The target is GTP-dependent dephospho-CoA kinase from Hyperthermus butylicus.

Target sequence: MYHLFHSRLCLPQGLRSLLAQRMPAAKLLPNDSAVAAYARHRRVVAVGDRVSETLIRHGVKPWVMVFDCVEARRDKTCPSIPEGYAILRTRNERSTVEPGAVEVIRKALRQGHTVVRVDGEEDLLALPALLYGDVGSVVLYGLPGKGVVAAAVNREAKLLAMRVLEFFEPC

Starting nanobody, numbered sequentially rather than by an antibody scheme: QLQLVESGGGLVQAGGSMRLSCAASGFTISNAAGWHRQAPGKQRELVAKIIGDSTYYDDSVKGRFTISRDNTKNTVYLQMNSLKVEDTAVYYCAALPVGGGELRYYWGQGTQVTVSS

Backbone model:
Amino acid sequence: MYHLFHSRLCLPQGLRSLLAQRMPAAKLLPNDSAVAAYARHRRVVAVGDRVSETLIRHGVKPWVMVFDCVEARRDKTCPSIPEGYAILRTRNERSTVEPGAVEVIRKALRQGHTVVRVDGEEDLLALPALLYGDVGSVVLYGLPGKGVVAAAVNREAKLLAMRVLEFFEPC
Amino acid sequence: QLQLVESGGGLVQAGGSMRLSCAASGFTISNAAGWHRQAPGKQRELVAKIIGDSTYYDDSVKGRFTISRDNTKNTVYLQMNSLKVEDTAVYYCAALPVGGGELRYYWGQGTQVTVSS
Repeated sequence: MYHLFHSRLCLPQGLRSLLAQRMPAAKLLPNDSAVAAYARHRRVVAVGDRVSETLIRHGVKPWVMVFDCVEARRDKTCPSIPEGYAILRTRNERSTVEPGAVEVIRKALRQGHTVVRVDGEEDLLALPALLYGDVGSVVLYGLPGKGVVAAAVNREAKLLAMRVLEFFEPC
Repeated sequence: QLQLVESGGGLVQAGGSMRLSCAASGFTISNAAGWHRQAPGKQRELVAKIIGDSTYYDDSVKGRFTISRDNTKNTVYLQMNSLKVEDTAVYYCAALPVGGGELRYYWGQGTQVTVSS
């Protein structure tokens, strides 16, 4: 298996529309109540400010949360960090997957009850979360205009995430 | 019903050329497709990919191999020139389809390329 993350990966323009499609066998969760109900009894990796905030507001504690909480957006809707969670920080530029960010995601997935604070944009880090997540966990991420996608981490999802990342460009 | 089929492989002398084809049936190849290869006892490795108008090549084949796409034939090609014995492998194409609402990734079954000295 060759090493995907020896350099920064950039999302090619032609690939973005393909990534707007949901993962195979993933559920689309239409509202906050559905998201909370789905997550309550599962090991969850939440990617994104909004989905993370929804879970915390409903008393659901994810295994890992990944969010950027950009203060410049004015509405400071940063998710509250539950007591006892570790906080890891990393940089991940817009439309990229940074090797350093991938390593932080892997550490968070191994230890659990961890927030990864991202300087930049966290959206594409759902791909490393699927690739390195434990089989049986779920990754929750937002799909703009459509809701929250719940993608089960299994062998097929890991292979797909790896293959999609192979289409990214070193940059 | 949905598949990628590679063709064009075979035996070729070192220094020779060969063109591989990868035709999709049952779906339309998107802007994203590529070629991988696996030599005996080795891991599968990326050879070339094409995304929109951008191409990428592994350093071992750069300048010798060319990937291209013909959307009217729903086919991706790999032109291989100045072939070396080290290029001997099973070559697999891969593509992400357009549409369907669900992210998918397809591999072909592979085509053998053997370069003799």

Every structure and binding change here comes from a computer model's assessment of the interface, not from measurement.

## Variant 1: Along CDR3

We begin with L96F/G100R/Y105F. The binder's Leu96 rests on target Leu18 and Phe167, its Gly100 grazes target Gln21, and its Tyr105 lies against target Arg163 and Phe167.

The trio is predicted to improve binding greatly and becomes the baseline. Phe96 additionally reaches target Val164, while Phe105 keeps the tyrosine's partners. The backbones of binder Arg100 and Gly101 gain hydrogen bonds to target Gln21 and Arg22, respectively. Fuller hydrophobic packing and a better anchored loop may both contribute.

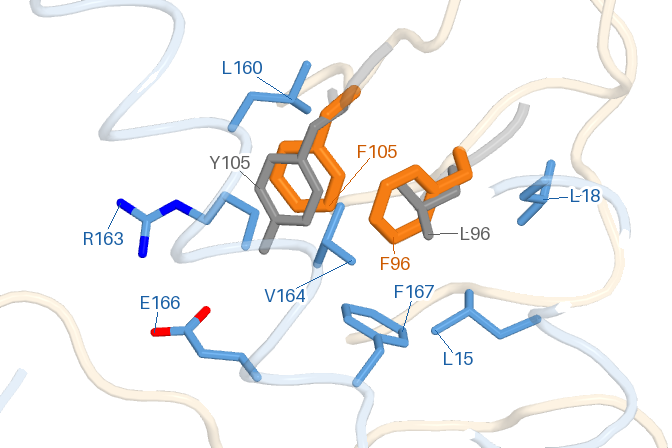
L96F/Y105F, with old side chains gray, new ones orange, and target residues blue, including Leu18, Arg163, Val164 and Phe167. Throughout, dashed lines are the polar contacts of just the one model drawn; only those that persist from model to model count as bonds in the text.

## Variant 2: One mutation per CDR

Next comes N31K/G52D/R104H. Binder Asn31 skims target Gly14, binder Gly52 has no stable partner, and binder Arg104 brushes target Pro24 and Leu160.

The predicted effect is neutral, so the baseline stays. Asp52 hydrogen-bonds to the target's Gly14 backbone, His104 settles against Pro24, and Lys31 finds no lasting contact. New contacts need not add up to a better interface.

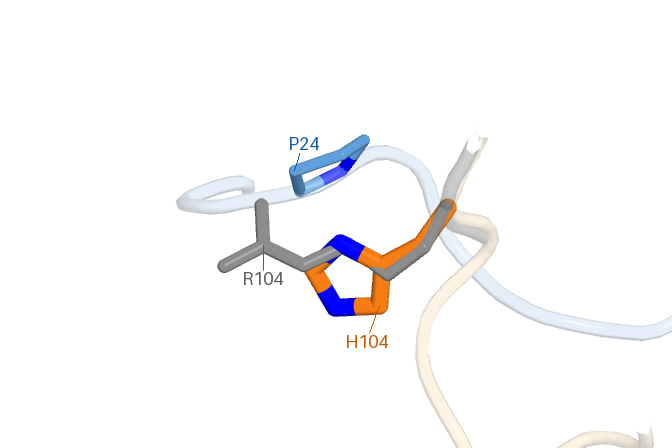
R104H beside target Pro24.

## Variant 3: Bulk in CDR1 and CDR3

Now consider S30L/N31W/G101L. The binder's Ser30 and Asn31 lightly touch target Leu18 and Gly14, while its Gly101 backbone hydrogen-bonds to target Gln21 and Arg22.

This is predicted to impair binding severely. The binder can no longer be placed reliably, so there are no new contacts to read. Perhaps the loop needs glycine's flexibility, though the bulkier CDR1 could also be responsible.

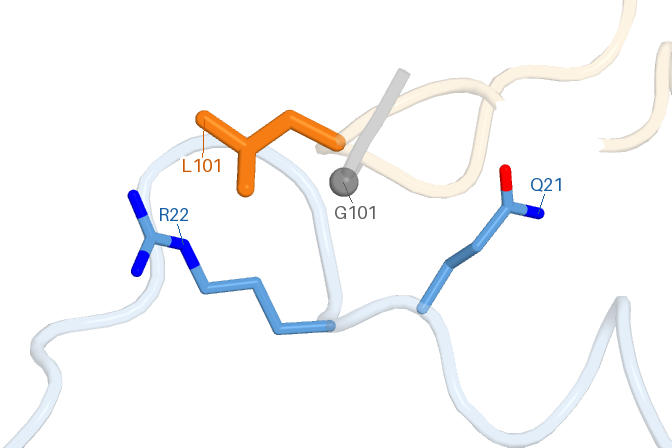
G101L with target Gln21 and Arg22.

## Variant 4: Proline and glycines

P97F/G99N/G101W also replaces the hydrogen-bonding Gly101, along with binder Pro97 and Gly99, which only graze target Leu18 and Gln21.

The combination is predicted to be harmful. Trp101 keeps the backbone bond to target Arg22 and leans on target Leu28, but the bonds from binder positions 100 and 101 to Gln21 disappear. The larger residues may reshape the loop at a cost their packing cannot repay.

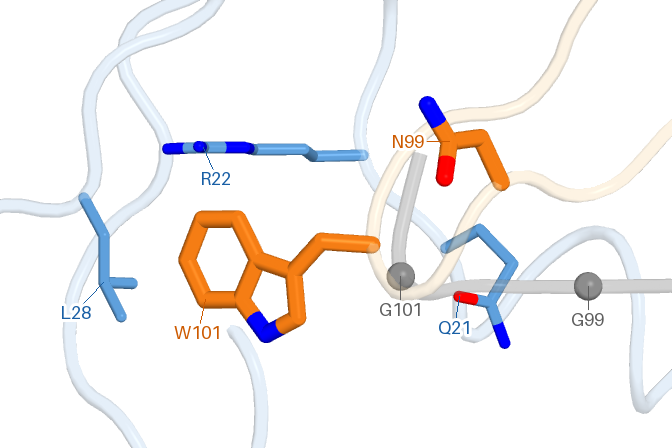
G99N/G101W with target Gln21, Arg22 and Leu28.

## Variant 5: Charges for glycines

In S30V/G99R/G101E, binder Ser30 and Gly99 start with faint contacts to target Leu18 and Gln21, and binder Gly101 with bonds to target Gln21 and Arg22.

Here the predicted effect is negative. The Arg99 and Glu101 backbones bond to Gln21, but position 101 lets go of Arg22. Three different replacements of Gly101 have now accompanied setbacks, suggesting that glycine suits this spot, although none is tested alone.

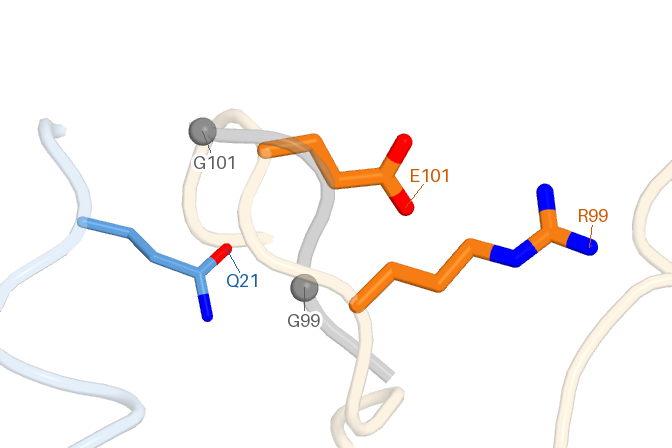
G99R/G101E near target Gln21.

## Variant 6: Aliphatic side chains

A33V/F105L changes binder Ala33, at the fringe of target Phe167, and binder Phe105, which covers target Arg163 and Phe167.

The pair is predicted to be harmless, with no gain to carry forward. Val33 remains peripheral, while Leu105 retains the old partners and adds target Leu160. Position 105 apparently does not require a ring.

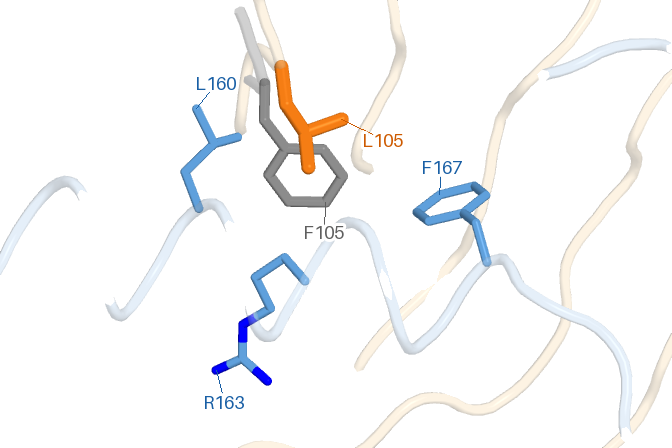
F105L among target Leu160, Arg163 and Phe167.

## Variant 7: Positions 99 and 104

With G99I/R104H we alter two marginal binder residues: Gly99, near target Gln21, and Arg104, near target Pro24 and Leu160.

This variant is predicted to improve binding, and it becomes the baseline. His104 sits against Pro24. Ile99 has no persistent contact, but its neighbor Val98 now meets Gln21, and binder Phe96 reaches Leu160. R104H also appears in the neutral variant 2, so either Ile99 helps, perhaps by shaping the loop, or the other mutations there mask a benefit.

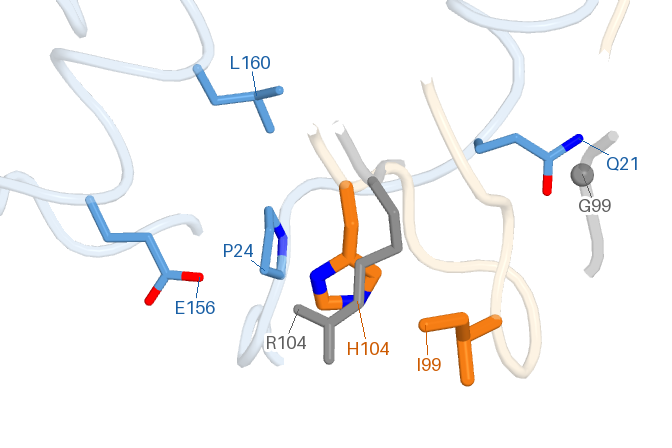
G99I/R104H with target Gln21, Pro24, Glu156 and Leu160.

## Variant 8: A lysine and an aspartate

Take N31K/F105D. In the new baseline, binder Asn31 hydrogen-bonds to the backbone of target Gly14, and binder Phe105 lies along target Arg163.

These mutations are predicted to impair binding. That is despite a salt bridge from Asp105 to Arg163. Lys31 still touches Gly14 but loses the hydrogen bond. Since N31K is tolerated elsewhere, aspartate is the likelier culprit: stripping water from its charge may cost more than the bridge returns.

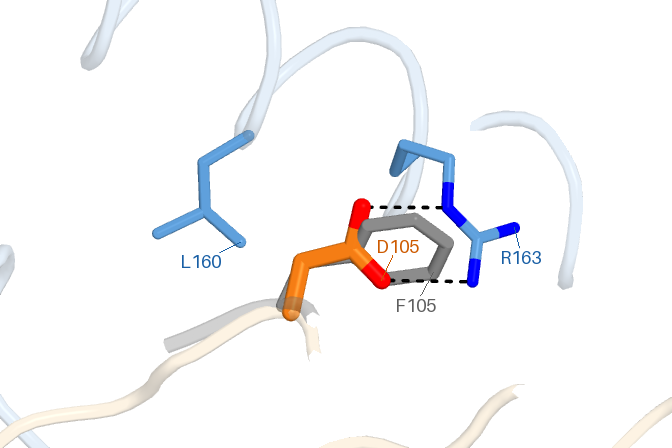
F105D beside target Leu160 and Arg163.

## Variant 9: CDR1 and CDR2

We turn to I29L/A32V/Y56S. Binder Ala32 touches target Phe167, while the binder's Ile29 and Tyr56 have no regular partner in the baseline.

The predicted effect is slightly positive, and all three join the baseline. Val32 spans target Leu15, Leu18 and Phe167, plausibly filling that hydrophobic patch better than alanine. Ser56 hydrogen-bonds to target Glu169, which also gains a salt bridge with binder Lys49. Leu29 stays out of contact. The gain could come from packing, polar contacts or both.

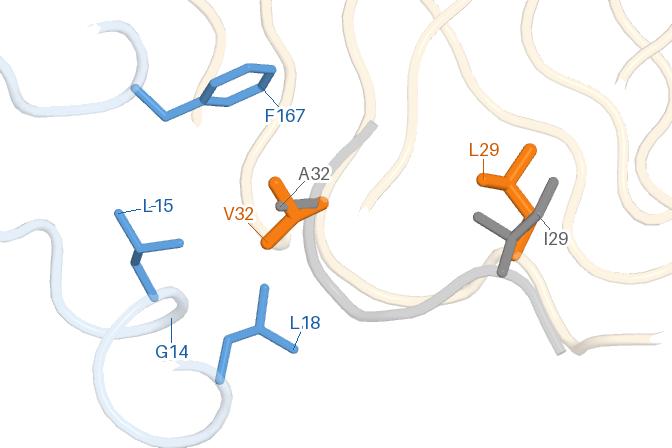
I29L/A32V with target Gly14, Leu15, Leu18 and Phe167.

## Variant 10: CDR1 and position 96

In T28S/N31K/F96L, binder Thr28 starts off the interface and binder Asn31 just reaches target Gly14. The binder's Phe96 nestles among target Leu18, Leu160, Arg163, Val164 and Phe167.

Predicted binding is essentially unchanged, and we keep the baseline. Leu96 holds only Phe167, and neither Ser28 nor Lys31 engages the target. Binder Gln43 picks up target Tyr2, but the contacts do not clearly explain why so much lost packing is tolerated.

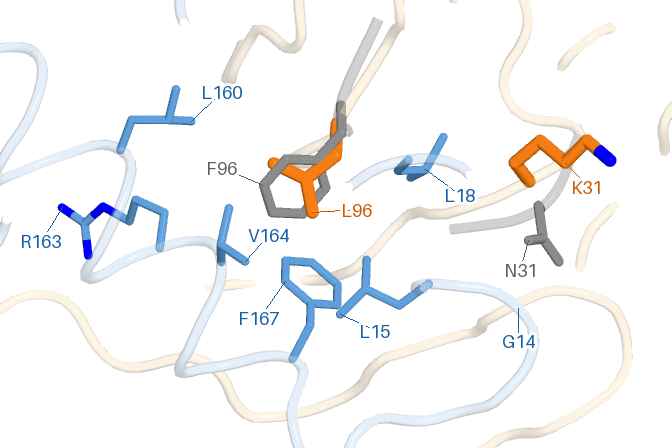
N31K/F96L with target residues including Gly14, Leu18, Val164 and Phe167.

## Variant 11: Neighbors in CDR3

Next is L103S/H104V. Binder Leu103 presses on target Leu18 and pairs its backbone with that of target Arg22, while binder His104 rests on target Pro24.

This pair is predicted to be very harmful. Ser103 shifts to Pro24, giving up Leu18 and the backbone bond, and Val104 contacts target Leu19, Pro24 and Leu160. Farther away, binder Leu46 and Lys49 lose interactions with target Phe167. Leucine may be the hydrophobic anchor that holds the loop in register, though valine could share the blame.

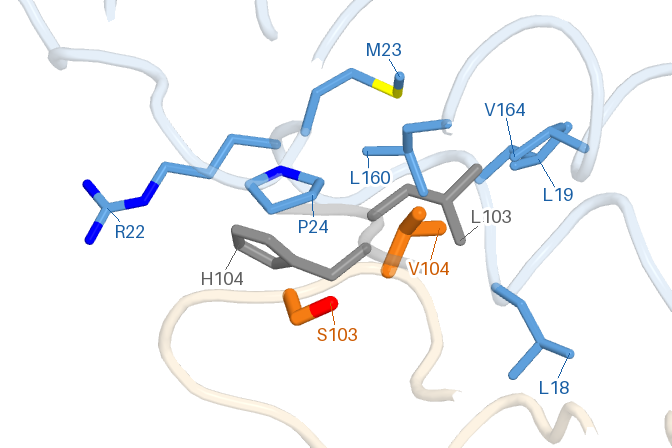
L103S/H104V, with the old binder laid onto the new pose, near target Leu18, Arg22, Pro24 and Leu160.

## Variant 12: Positions 31 and 104

N31T/H104L replaces binder Asn31, which skims target Gly14, and binder His104, the partner of target Pro24.

The exchange is predicted to be harmless, leaving the baseline in place. Thr31 and Leu104 keep much the same contacts. Histidine thus seems replaceable, which strengthens the suspicion that losing Leu103 drives the previous result.

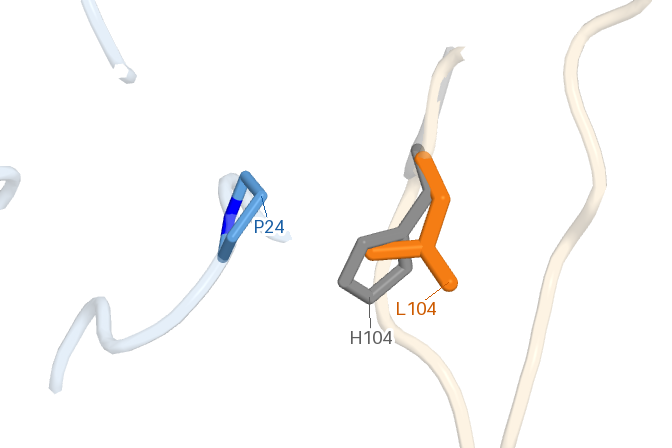
H104L against target Pro24.

## Variant 13: Aromatic side chains

Now we try N31H/A33W/F105Y. The binder's Asn31 and Ala33 graze target Gly14 and Phe167, and its Phe105 leans on target Arg163.

The predicted effect is negligible, and the baseline stands. His31 hydrogen-bonds to the Gly14 backbone, and Tyr105 stays on Arg163. Even tryptophan at position 33 hardly reaches Phe167, suggesting that this side chain is poorly placed to add packing.

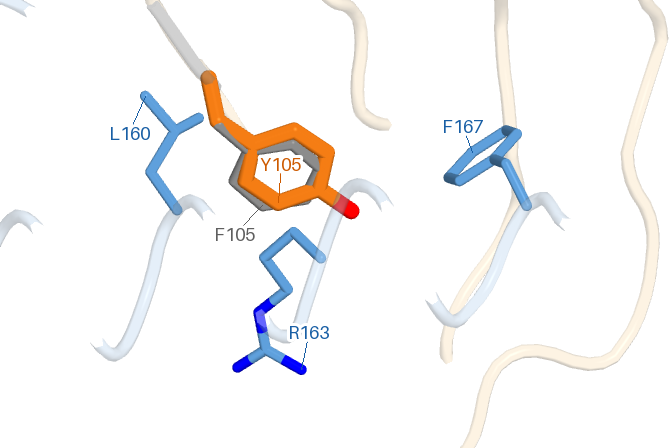
F105Y with target Leu160, Arg163 and Phe167.

## Variant 14: Positions 31, 100 and 105

N31K/R100G/F105Y revisits binder Asn31, at the edge of target Gly14, and binder Phe105, on target Arg163. The binder's Arg100 now hydrogen-bonds through its backbone to target Arg22.

Binding is predicted to stay about level, so nothing is adopted. Lys31 has no firm contact, and Tyr105 keeps Arg163. Gly100 makes the same backbone bond, which probably explains why the arginine side chain is dispensable.

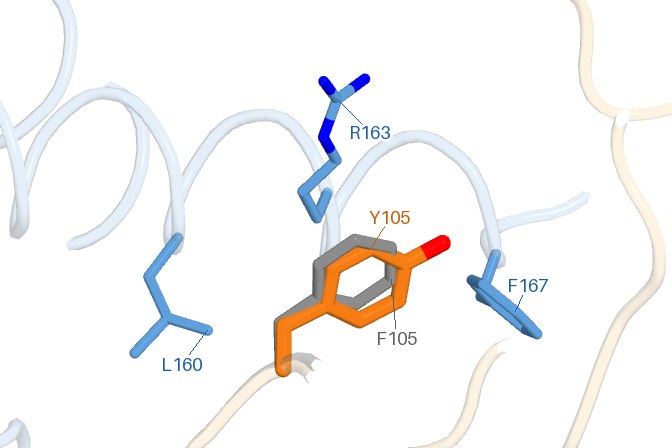
F105Y near target Leu160, Arg163 and Phe167.

## Variant 15: Positions 104 and 105

H104R/F105Y restores two starting residues where the binder's His104 meets target Pro24 and its Phe105 meets target Arg163.

The reversal is predicted to be harmful. Both contacts survive, and Tyr105 adds target Phe167, but binder Glu102 loses its packing against target Arg22 and its bond to the target's Ala25 backbone. With F105Y tolerated in the last two variants, suspicion falls on Arg104, whose length and charge may disturb the loop.

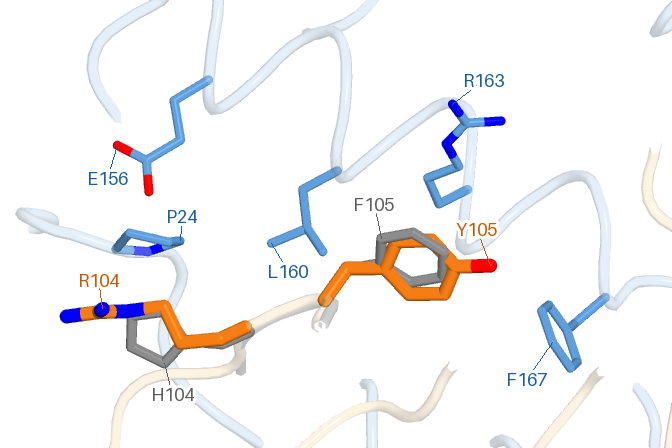
H104R/F105Y with target Pro24, Glu156, Leu160, Arg163 and Phe167.

## Variant 16: Charged residues

Consider K49W/R100D/E102A. Binder Lys49 hydrogen-bonds to the backbone of target Glu166, Phe167 and Phe168, and forms a salt bridge with target Glu169. The binder's Arg100 backbone bonds to target Arg22. Its Glu102 pairs with that arginine's charge, touches target Pro24 and bonds to the target's Ala25 backbone.

The predicted effect is strongly negative, and no trustworthy arrangement of the complex emerges. Tryptophan cannot reproduce lysine's polar network, nor alanine glutamate's. Either loss could be decisive, and the new charge at position 100 may contribute.

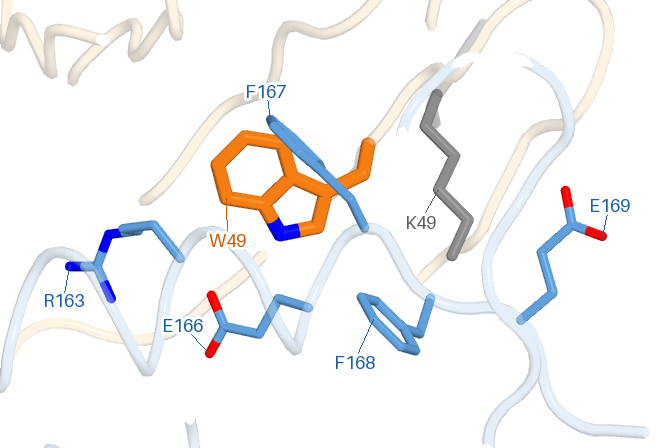
K49W with target Arg163, Glu166, Phe167, Phe168 and Glu169.

## Variant 17: Hydrophobic residues

In I51A/F96L/F105Y, binder Ile51 starts against target Pro12, Gly14 and Phe167. Binder Phe96 bridges target Leu18 and the helix carrying Phe167, and binder Phe105 contacts target Arg163.

Together they are predicted to be harmless, and the baseline is retained. Ala51 keeps Pro12 and Gly14, Leu96 keeps target Val164 and Phe167, and Tyr105 keeps Arg163. This patch seems to tolerate smaller nonpolar side chains.

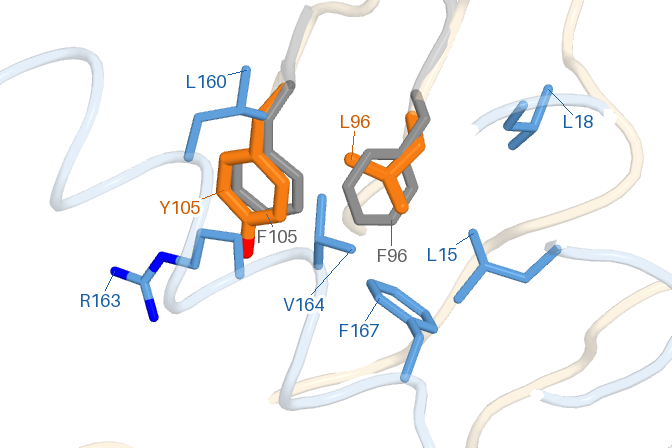
F96L/F105Y with target residues including Leu18, Arg163, Val164 and Phe167.

## Variant 18: Positions 96 and 97

F96L/P97V changes binder Phe96, seated among target Leu18, Leu160, Arg163, Val164 and Phe167, and binder Pro97, which has no consistent partner.

This variant is predicted to impair binding. Leu96 retains Leu18, Val164 and Phe167, and Val97 stays clear of the target. Along the loop, Arg100 loses its bond to target Arg22, and binder Leu103 leaves Leu18. Because F96L is tolerated in two other combinations, the likelier cause is losing proline's constraint on loop shape.

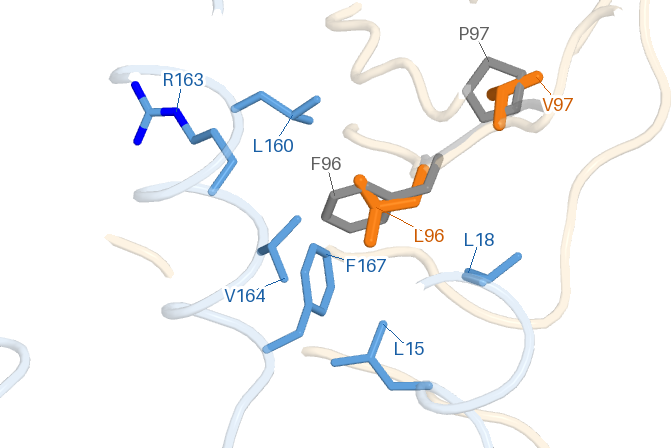
F96L/P97V with target residues including Leu18, Leu160, Val164 and Phe167.

## What the target asks of a binder

The best design is variant 9, carrying I29L/A32V/Y56S/L96F/G99I/G100R/R104H/Y105F. It is predicted to bind far better than the starting nanobody, with a confidently modelled interface.

Final sequence: QLQLVESGGGLVQAGGSMRLSCAASGFTLSNVAGWHRQAPGKQRELVAKIIGDSTSYDDSVKGRFTISRDNTKNTVYLQMNSLKVEDTAVYYCAAFPVIRGELHFYWGQGTQVTVSS

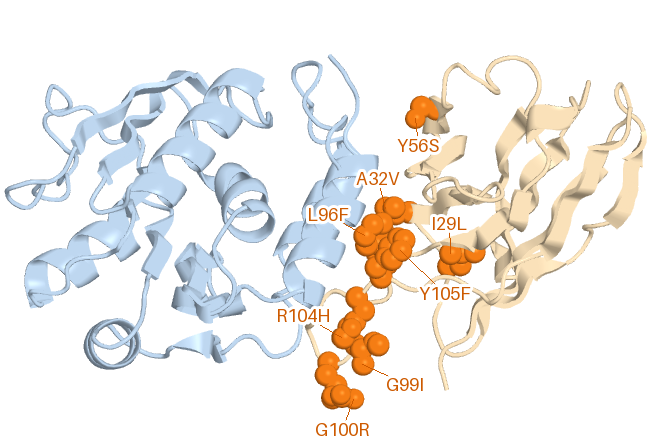
The final complex, with the target pale blue, the binder pale orange, and side chains that differ from the start as orange spheres.

The predictions favor nonpolar cover for the target's helical patch around Leu18 and Phe167, supplied by binder Val32, Ile51, Phe96 and Leu103. Smaller residues can serve at 51 and 96. Binder position 105, against target Arg163, accepts phenylalanine, leucine or usually tyrosine, and position 104, against target Pro24, accepts histidine or leucine.

They also favor polar anchors on the target's loops. Binder Lys49 holds the target backbone around Phe167 and, with binder Ser56, engages target Glu169. The binder's Glu102 and CDR3 backbone grip target Arg22, in a shape that binder Pro97 and Gly101 probably support. Binder positions 31 and 33 look permissive.

Since mutations always come in groups here, the cautions are inferences. The predictions argue against replacing the binder's Gly101 or Pro97, removing its Lys49 and Glu102 together, making position 103 small and polar, or placing arginine at 104 or aspartate at 105.